Recognition of a helical surface on a Micrococcales thioesterase

A binder for this site on a thioesterase from Micrococcales faced a surface of mixed chemistry. The target's helices presented leucine, isoleucine, valine and tryptophan side chains among several arginines, so a partner had to cover nonpolar groups while accommodating the positive charges beside them. Variants of a 76-residue minibinder were compared on this surface. All structures and effects on binding described here were predicted by computation, and none was measured.

Target sequence: MDTYTTYRRLHHTRIGRALFARVYGWRVPYFRPLRMRIDHVGPHRAELVLPKRRALENHLGTVHAIAVCNGLEAAMGLLAEATTPPSHRWIPVGMEVEYLAKSTTDLQCVAITTPDEWPTAADETLGVPVGVAATREDGTVVVAGTITIRVSPRPAR

Starting binder sequence: DMLMDFVRAMTDLARAVPREAGLRFRPRYTRRGDFVHLVLEAEAPDGRRTFYIFDVTLLRDPDGGSERLDIDLEVR

Computed backbone of the complex, before any changes:
């Protein structure tokens, strides 16, 4: 069962969303220590919260910049699972971000694309720029940038 | 092992949530080899029941290097 189908079956209730986060952490073990709250997964948009936790902090008590980037990559991956056409597959090919402010609270991580940026033909390959941003509770953007994914046709059988 | 780690993780979640949501959870599972059938039954205060049904298979790479879980879910 793919990730987006799992999300669609579970997201209707608070317990279902908590169960989805656990299932996702077992499918992607690297993200389990992040303990993210996944708030939305859909075509062209995904949202999650990366909690401020001691295990994710630098020595100054703010969320480590690399942990923030992990939250952004998780948001991008959820968006890609929901948005990639069934005829296609995706792989990340680059990340370019700026560190703009201190990560002093739980962070909302958002990934966004526009429909025109995605392949429409079955044999088309595109680099899709996924816009990503992490925002602290007062509305300040602490990390922002682009994760580029390559969206290409699945191999024929 | 990885299957029982998954069952414990889902069972622990089911025990934590009911206190705050007024729900009653009854986790149960059966295991046959590398396969687990896990059911999380959620009963609301009004008596409505939701079943989260997991069919989980442990997959081993023939090269011997990695294990992963194939997780299938049904909600009733």
């Amino acid at each position: 069962m793919d990730t987006y189908t799992t999300y669609r079956r579970l997201h209707h209730t608070r317990i279902g969303r908590a169960l989805f986060a656990r299932v996702y952490g077992w499918r992607v073990p690297y993200f389990r220590p992040l303990r993210m709250r996944i708030d939305h997964v859909g075509p062209h948009r995904a949202e999650l919260v990366l909690p401020k936790r001691r295990a994710l902090e630098n020595h100054l008590g703010t969320v480590h910049a690399i942990a923030v980037c992990n939250g952004l990559e998780a948001a991008m991956g959820l968006l890609a699972e929901a948005t990639t056409p069934p005829s296609h597959r995706w792989i990340p090919v680059g990340m370019e971000v700026e560190y703009l402010a201190k990560s002093t609270t739980d962070l909302q991580c958002v990934a966004i694309t526009t429909p025109d940026e995605w392949p429409t033909a079955a044999d088309e390959t595109l680099g899709v720029p996924v816009g990503v941003a992490a925002t602290r509770e007062d509305g300040t953007v602490v990390v922002a940038g682009t994760i580029t994914i390559r969206v290409s046709p699945r191999p024929a059988r | 092992d990885m299957l029982m780690d998954f069952v414990r993780a889902m069972t622990d979640l089911a025990r934590a949530v009911p206190r705050e949501a007024g729900l009653r959870f009854r986790p149960r599972y059966t295991r046959r080899g590398d396969f687990v059938h896990l059911v999380l039954e959620a009963e609301a205060p009004d008596g409505r029941r939701t079943f989260y049904i997991f069919d989980v298979t442990l997959l081993r790479d023939p090269d011997g290097g990695s294990e992963r879980l194939d997780i299938d879910l049904e909600v009733r």

The binder met the target with its first helix and four strands. Each step made one change to the running best, initially the starting design, and the variant was judged against it.

The first step was Y52M, on the binder's third strand, where Tyr52 lay against target Leu10, Ile15 and Leu19. The variant ranked far worse and could not be placed on the target with confidence. Methionine is nonpolar, but its thin, flexible chain probably could not stand in for a broad, rigid ring.

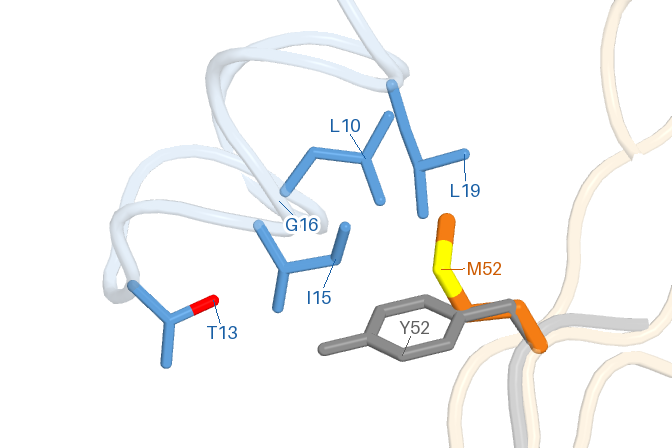
Y52M laid onto the earlier pose near target Leu10, Ile15 and Leu19, with the old side chain gray, the new one orange and target residues blue. Only one of the repeated predictions is pictured each time, with dashes for its possible hydrogen bonds; a bond that most other predictions lack is treated as absent in the text.

In the binder's first helix, F6Y added a hydroxyl to a ring that rested on target Trp26. This was predicted to impair binding severely, and no reliable pose emerged. The hydroxyl may have lacked either room or a hydrogen-bonding partner.

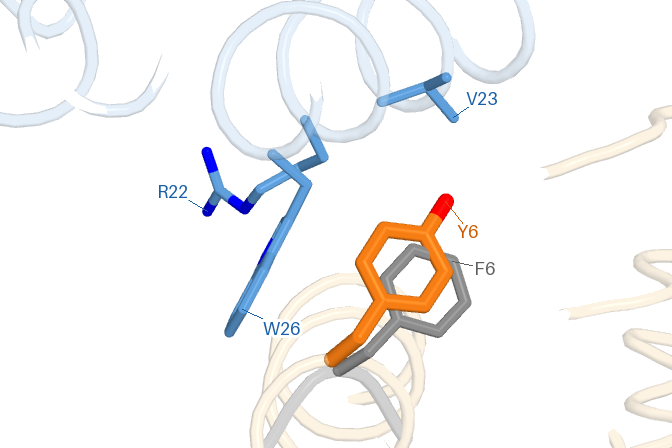
F6Y laid onto the earlier pose beside target Arg22, Val23 and Trp26.

F6N replaced the same ring, and its contact with target Trp26, with a small amide. Predicted affinity was far lower, and the binder's placement was uncertain. Together, the two variants suggested a need for a large side chain with no polar tip.

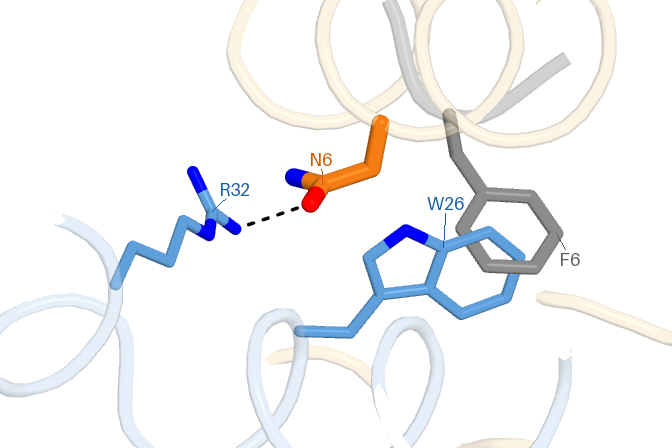
F6N with target Trp26 and Arg32.

The neighboring binder residue, Asp5, also leaned on target Trp26, and D5E lengthened it by one methylene. The variant ranked about the same and was not kept. Glu5 still met the tryptophan, although binder Ile71 lost its packing with target Val23.

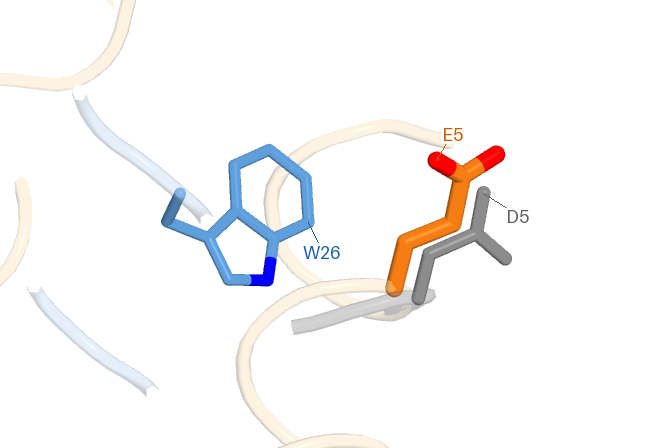
D5E beside target Trp26.

Farther along the first helix, P18A replaced a proline that had no consistent contact with the target. The calculation strongly favored the variant, which became the running best. Ala18 only grazed target Ile15. Meanwhile, binder Phe54 shifted from target Val23 to Leu19, and binder Phe25 lost its hold on Ile15. These contacts did not explain so large a gain. Proline lacks the backbone NH used in helical hydrogen bonds, so alanine may have let this end of the helix settle into a better shape.

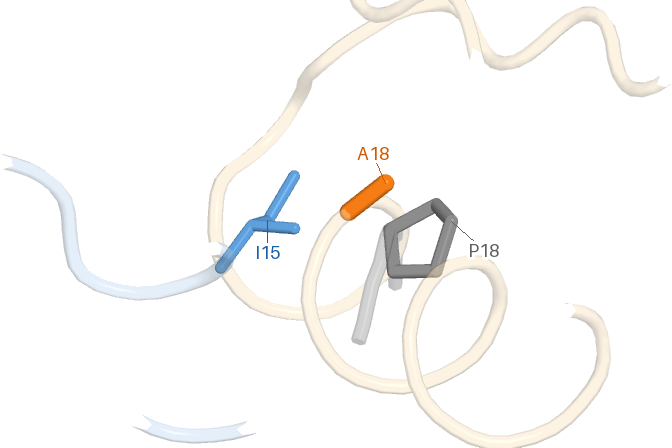
P18A near target Ile15.

E20D shortened an acid on the first helix that formed a salt bridge with target Arg14. Predicted affinity hardly moved, and Glu20 stayed. Asp20 preserved the bridge and also lay against the arginine, which suggested that either length could deliver the charge.

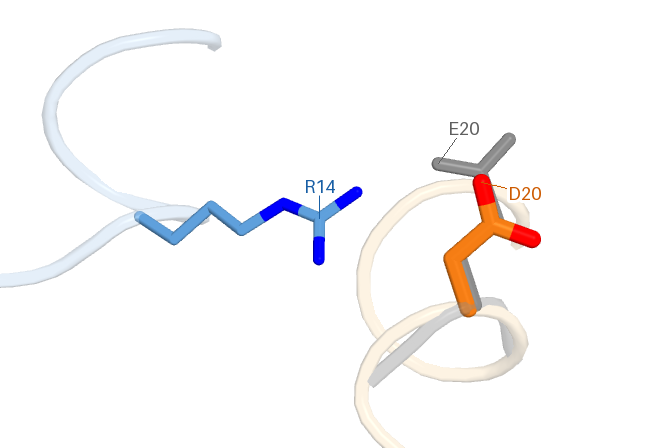
E20D with target Arg14.

D5N removed the charge from binder Asp5, next to target Trp26, while preserving its shape. The ranking was essentially unchanged, and aspartate was retained. Asn5 made the same contact, so the charge seemed to matter little.

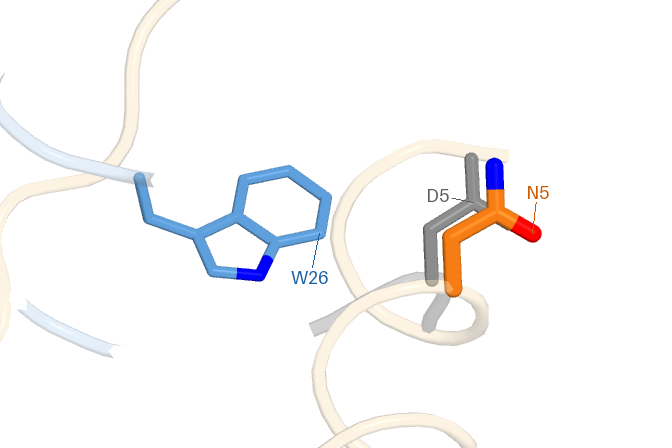
D5N beside target Trp26.

On the fourth strand, I71M replaced an isoleucine that, in the running best, only brushed target Met1, Val23, Trp26 and Arg27. The calculation was indifferent, and the change was set aside. Met71 settled against Val23 while binder Met2 lost its packing on Trp26, perhaps an even trade.

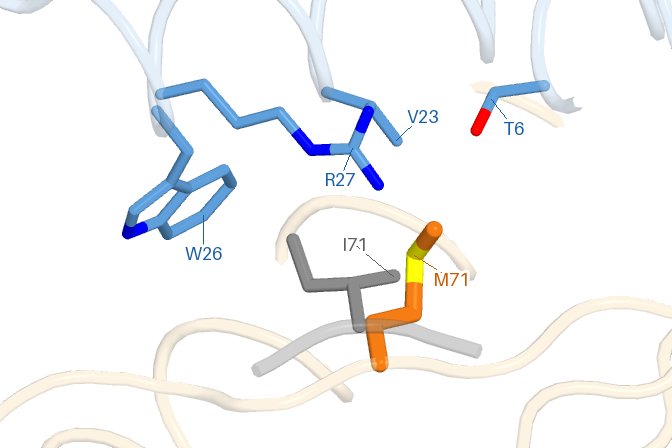
I71M among target Thr6, Val23, Trp26 and Arg27.

L73K put a lysine on the same strand, where Leu73 contacted target Met1 and Leu10 and made a backbone hydrogen bond to Arg9. The variant was expected to be a much weaker binder, and it had no dependable pose. A likely cause was the cost of bringing a positive charge among nonpolar groups and close to an arginine.

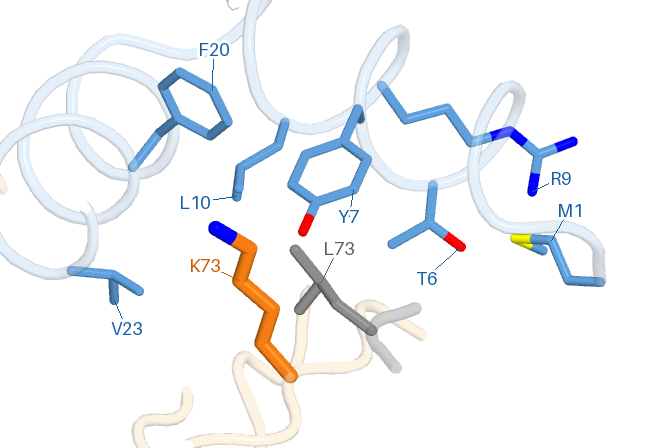
L73K with target residues including Met1, Thr6, Arg9 and Leu10.

L73V put a shorter nonpolar side chain in the place that leucine held against target Met1 and Leu10. It ranked better and was carried forward. Val73 kept the backbone hydrogen bond and nestled against target Thr6, Arg9 and Leu10. Binder Asp72 took up the packing on Met1, while binder Val75 loosened from Arg9. Valine branches close to the backbone and suits strands, so it may have steadied this segment while keeping the contact nonpolar.

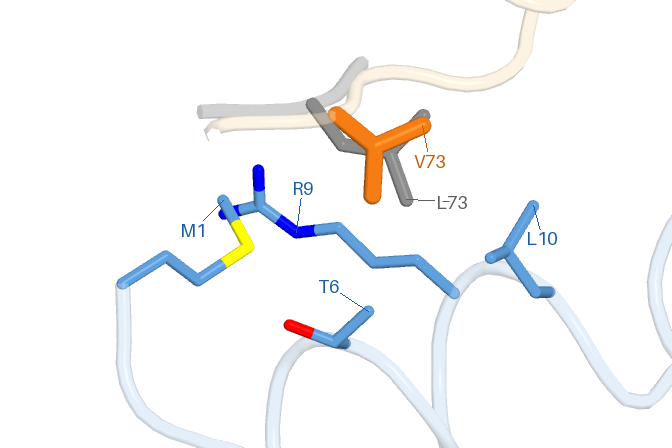
L73V among target Met1, Thr6, Arg9 and Leu10.

Near the end of that strand, V75E placed an acid where valine lightly touched target Arg9 and Leu10. The change was predicted to impair binding. Glu75 made only glancing contacts with those residues and with target His12, Thr13 and Gly16. Binder Asp72 gained a salt bridge to Arg9 but lost its hydrogen bond to the backbone of target Met1, and binder Val73 lost its packing on Thr6 and Arg9. The new acid apparently disturbed its neighbors without finding a firm partner of its own.

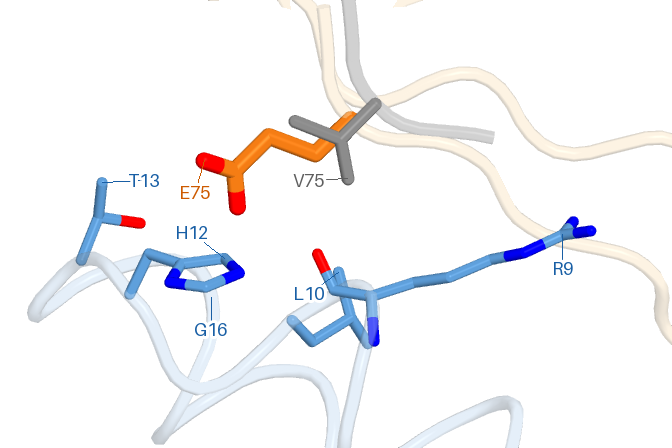
V75E with target Arg9, Leu10, His12, Thr13 and Gly16.

L69A trimmed a fourth-strand leucine that lay against target Trp26. The variant ranked level with the running best and was not adopted. Ala69 made no lasting contact with the target, so the leucine's contribution appeared dispensable.

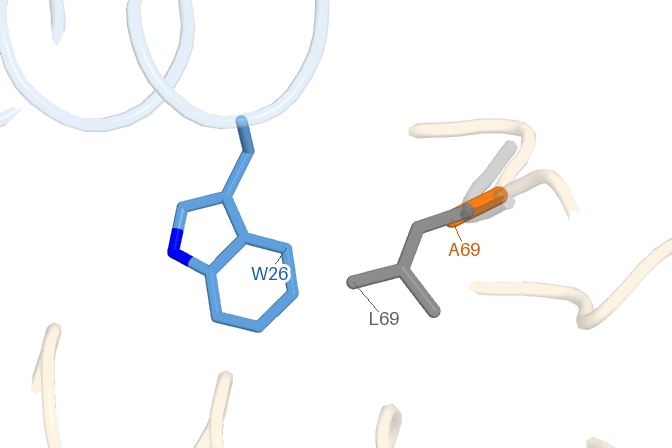
L69A near target Trp26.

E74D shortened an acid on the same strand that just reached target Arg9. No appreciable effect on binding was predicted, and Glu74 remained. Asp74 touched the arginine just as lightly, consistent with a peripheral role.

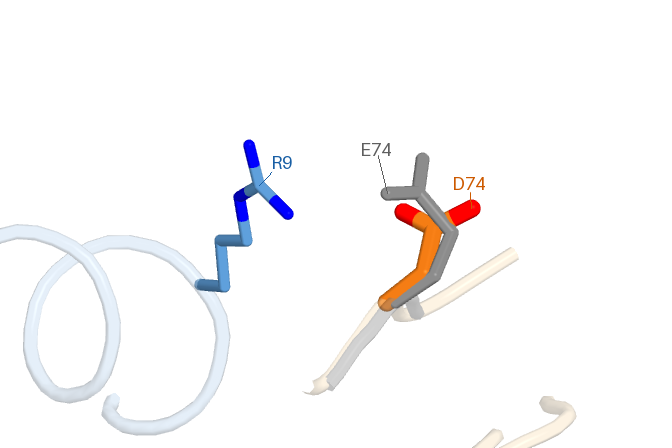
E74D beside target Arg9.

D5E was then tried on the newer running best, in which binder Asp5 still rested on target Trp26. Predicted affinity was about the same, and the change was not kept. Glu5 maintained the contact, adding to the evidence that this position accepted several polar side chains.

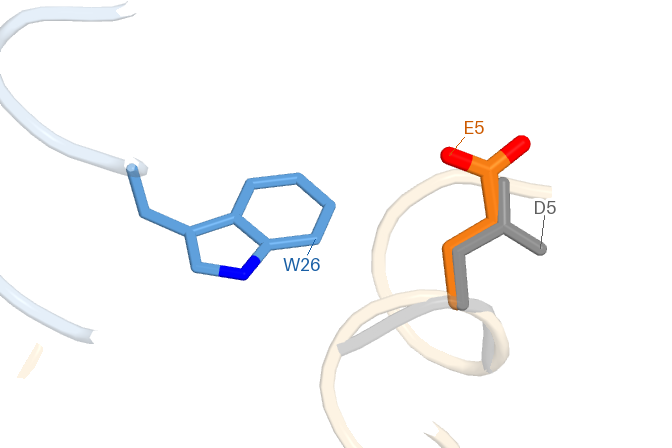
D5E with target Trp26.

Y52K replaced the third-strand tyrosine, which by now hydrogen-bonded to target Thr13 and covered Ile15, Gly16 and Leu19. The calculation heavily disfavored it and gave no trustworthy pose. Since both neutral methionine and charged lysine fared badly here, loss of the phenolic ring was a likelier common cause than charge.

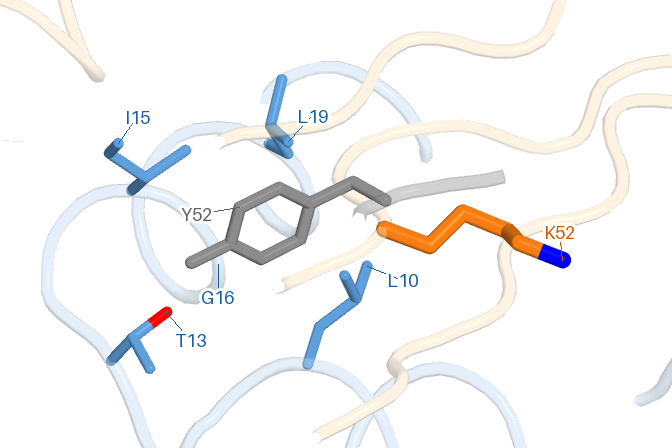
Y52K laid onto the earlier pose near target Thr13, Ile15, Gly16 and Leu19.

In the middle of the first helix, M10Y introduced a ring where methionine lay against target Leu19 and Arg22. The variant ranked far worse. Yet Tyr10 kept both contacts, reached target Val23 and hydrogen-bonded to the backbone of Arg22 and Val23, while only the packing of binder Val73 on target Arg9 was lost. The contacts did not account for the result, though the rigid ring may have strained a fit that methionine could adapt to.

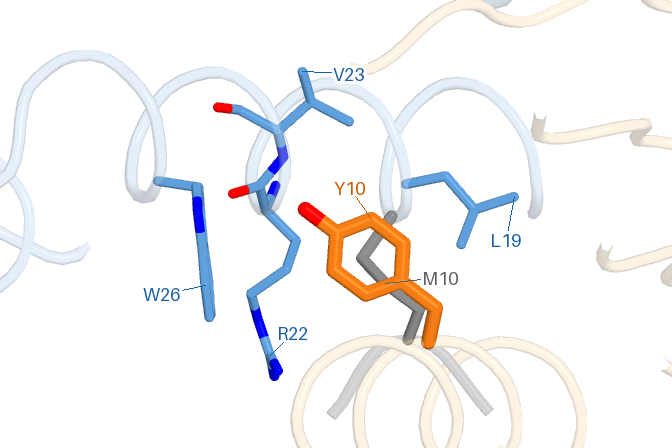
M10Y among target Leu19, Arg22, Val23 and Trp26.

One helical turn away, L13T put a smaller, polar residue in place of a leucine that contacted target Ala18, Leu19 and Arg22. This variant was expected to be a stronger binder and became the running best. The binder's new threonine retained those contacts and hydrogen-bonded to Arg22, and binder Phe6 gained packing on target Val23. With both a methyl and a hydroxyl, threonine plausibly suited the border between nonpolar and charged surface.

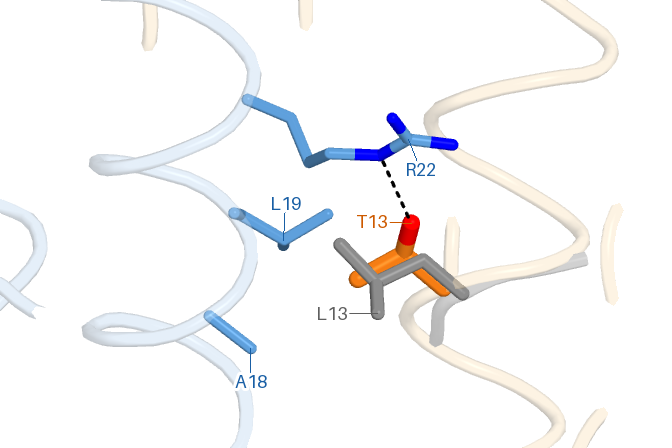
L13T with target Ala18, Leu19 and Arg22.

At the start of the helix, M2A cut back a methionine that rested on target Trp26. The calculation showed no clear preference, so Met2 stayed. Ala2 only skimmed the ring, which suggested that this contact, like that of binder Leu69, added little.

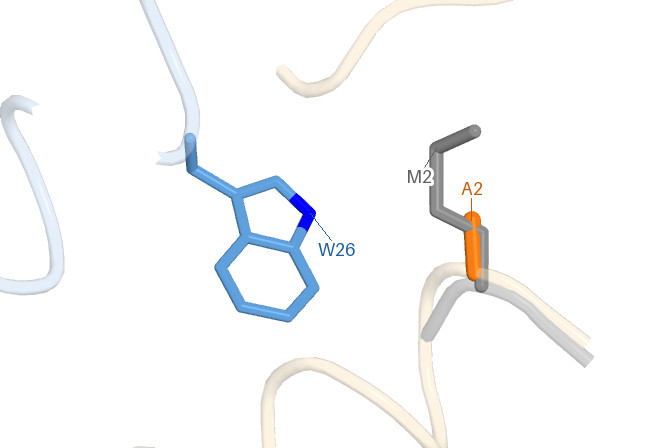
M2A near target Trp26.

A9D placed an acid on the first helix where alanine had only faint contact with target Arg22 and Trp26. It was predicted to improve binding and was kept. Asp9 formed a salt bridge with Arg22 and a hydrogen bond to Trp26. Binder Thr13 gave up its hydrogen bond to Arg22, and binder Val75 gained packing on target Leu10. The carboxylate probably helped by serving both the arginine's charge and the tryptophan's ring NH, which a methyl group could not do.

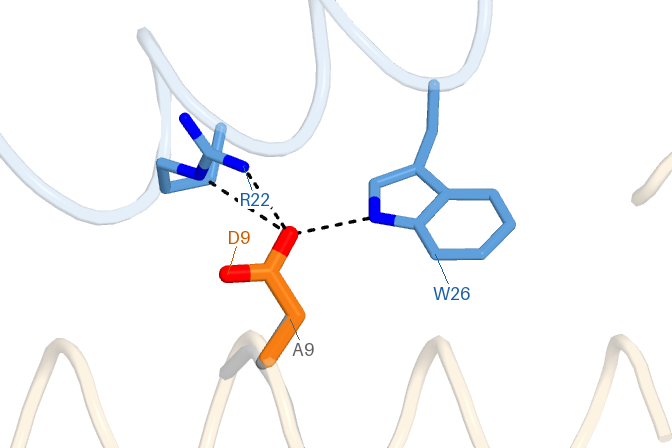
A9D with target Arg22 and Trp26.

The best design overall combined P18A, L73V, L13T and A9D. It ranked far better than the starting design, and its interface was predicted with confidence.

Final binder sequence: DMLMDFVRDMTDTARAVAREAGLRFRPRYTRRGDFVHLVLEAEAPDGRRTFYIFDVTLLRDPDGGSERLDIDVEVR

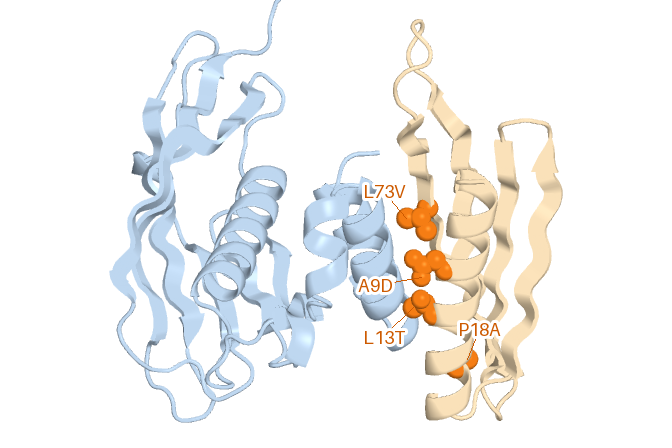
The final complex, with the target pale blue, the binder pale orange and the side chains that differ from the start shown as orange spheres.

Against this target, the predictions favored a nonpolar center with polar partners for the arginines around it. The binder's Phe6, against target Val23 and Trp26, and its Tyr52, over target Ile15 and Leu19, appeared to be the aromatic anchors. At binder position 10, flexible methionine was preferred to tyrosine, and at position 73 compact valine was preferred against target Thr6 and Leu10. Target Arg22 was best met by binder Asp9 with threonine at position 13, while target Arg14 accepted either acid at position 20. Alanine was strongly preferred to proline at binder position 18 despite making almost no contact. Binder positions 2, 5, 69, 71 and 74 tolerated the changes tried. The predictions argued against removing either aromatic anchor, adding polarity at position 6, putting a bulky ring at position 10, or introducing a positive charge at position 73 or a negative one at position 75.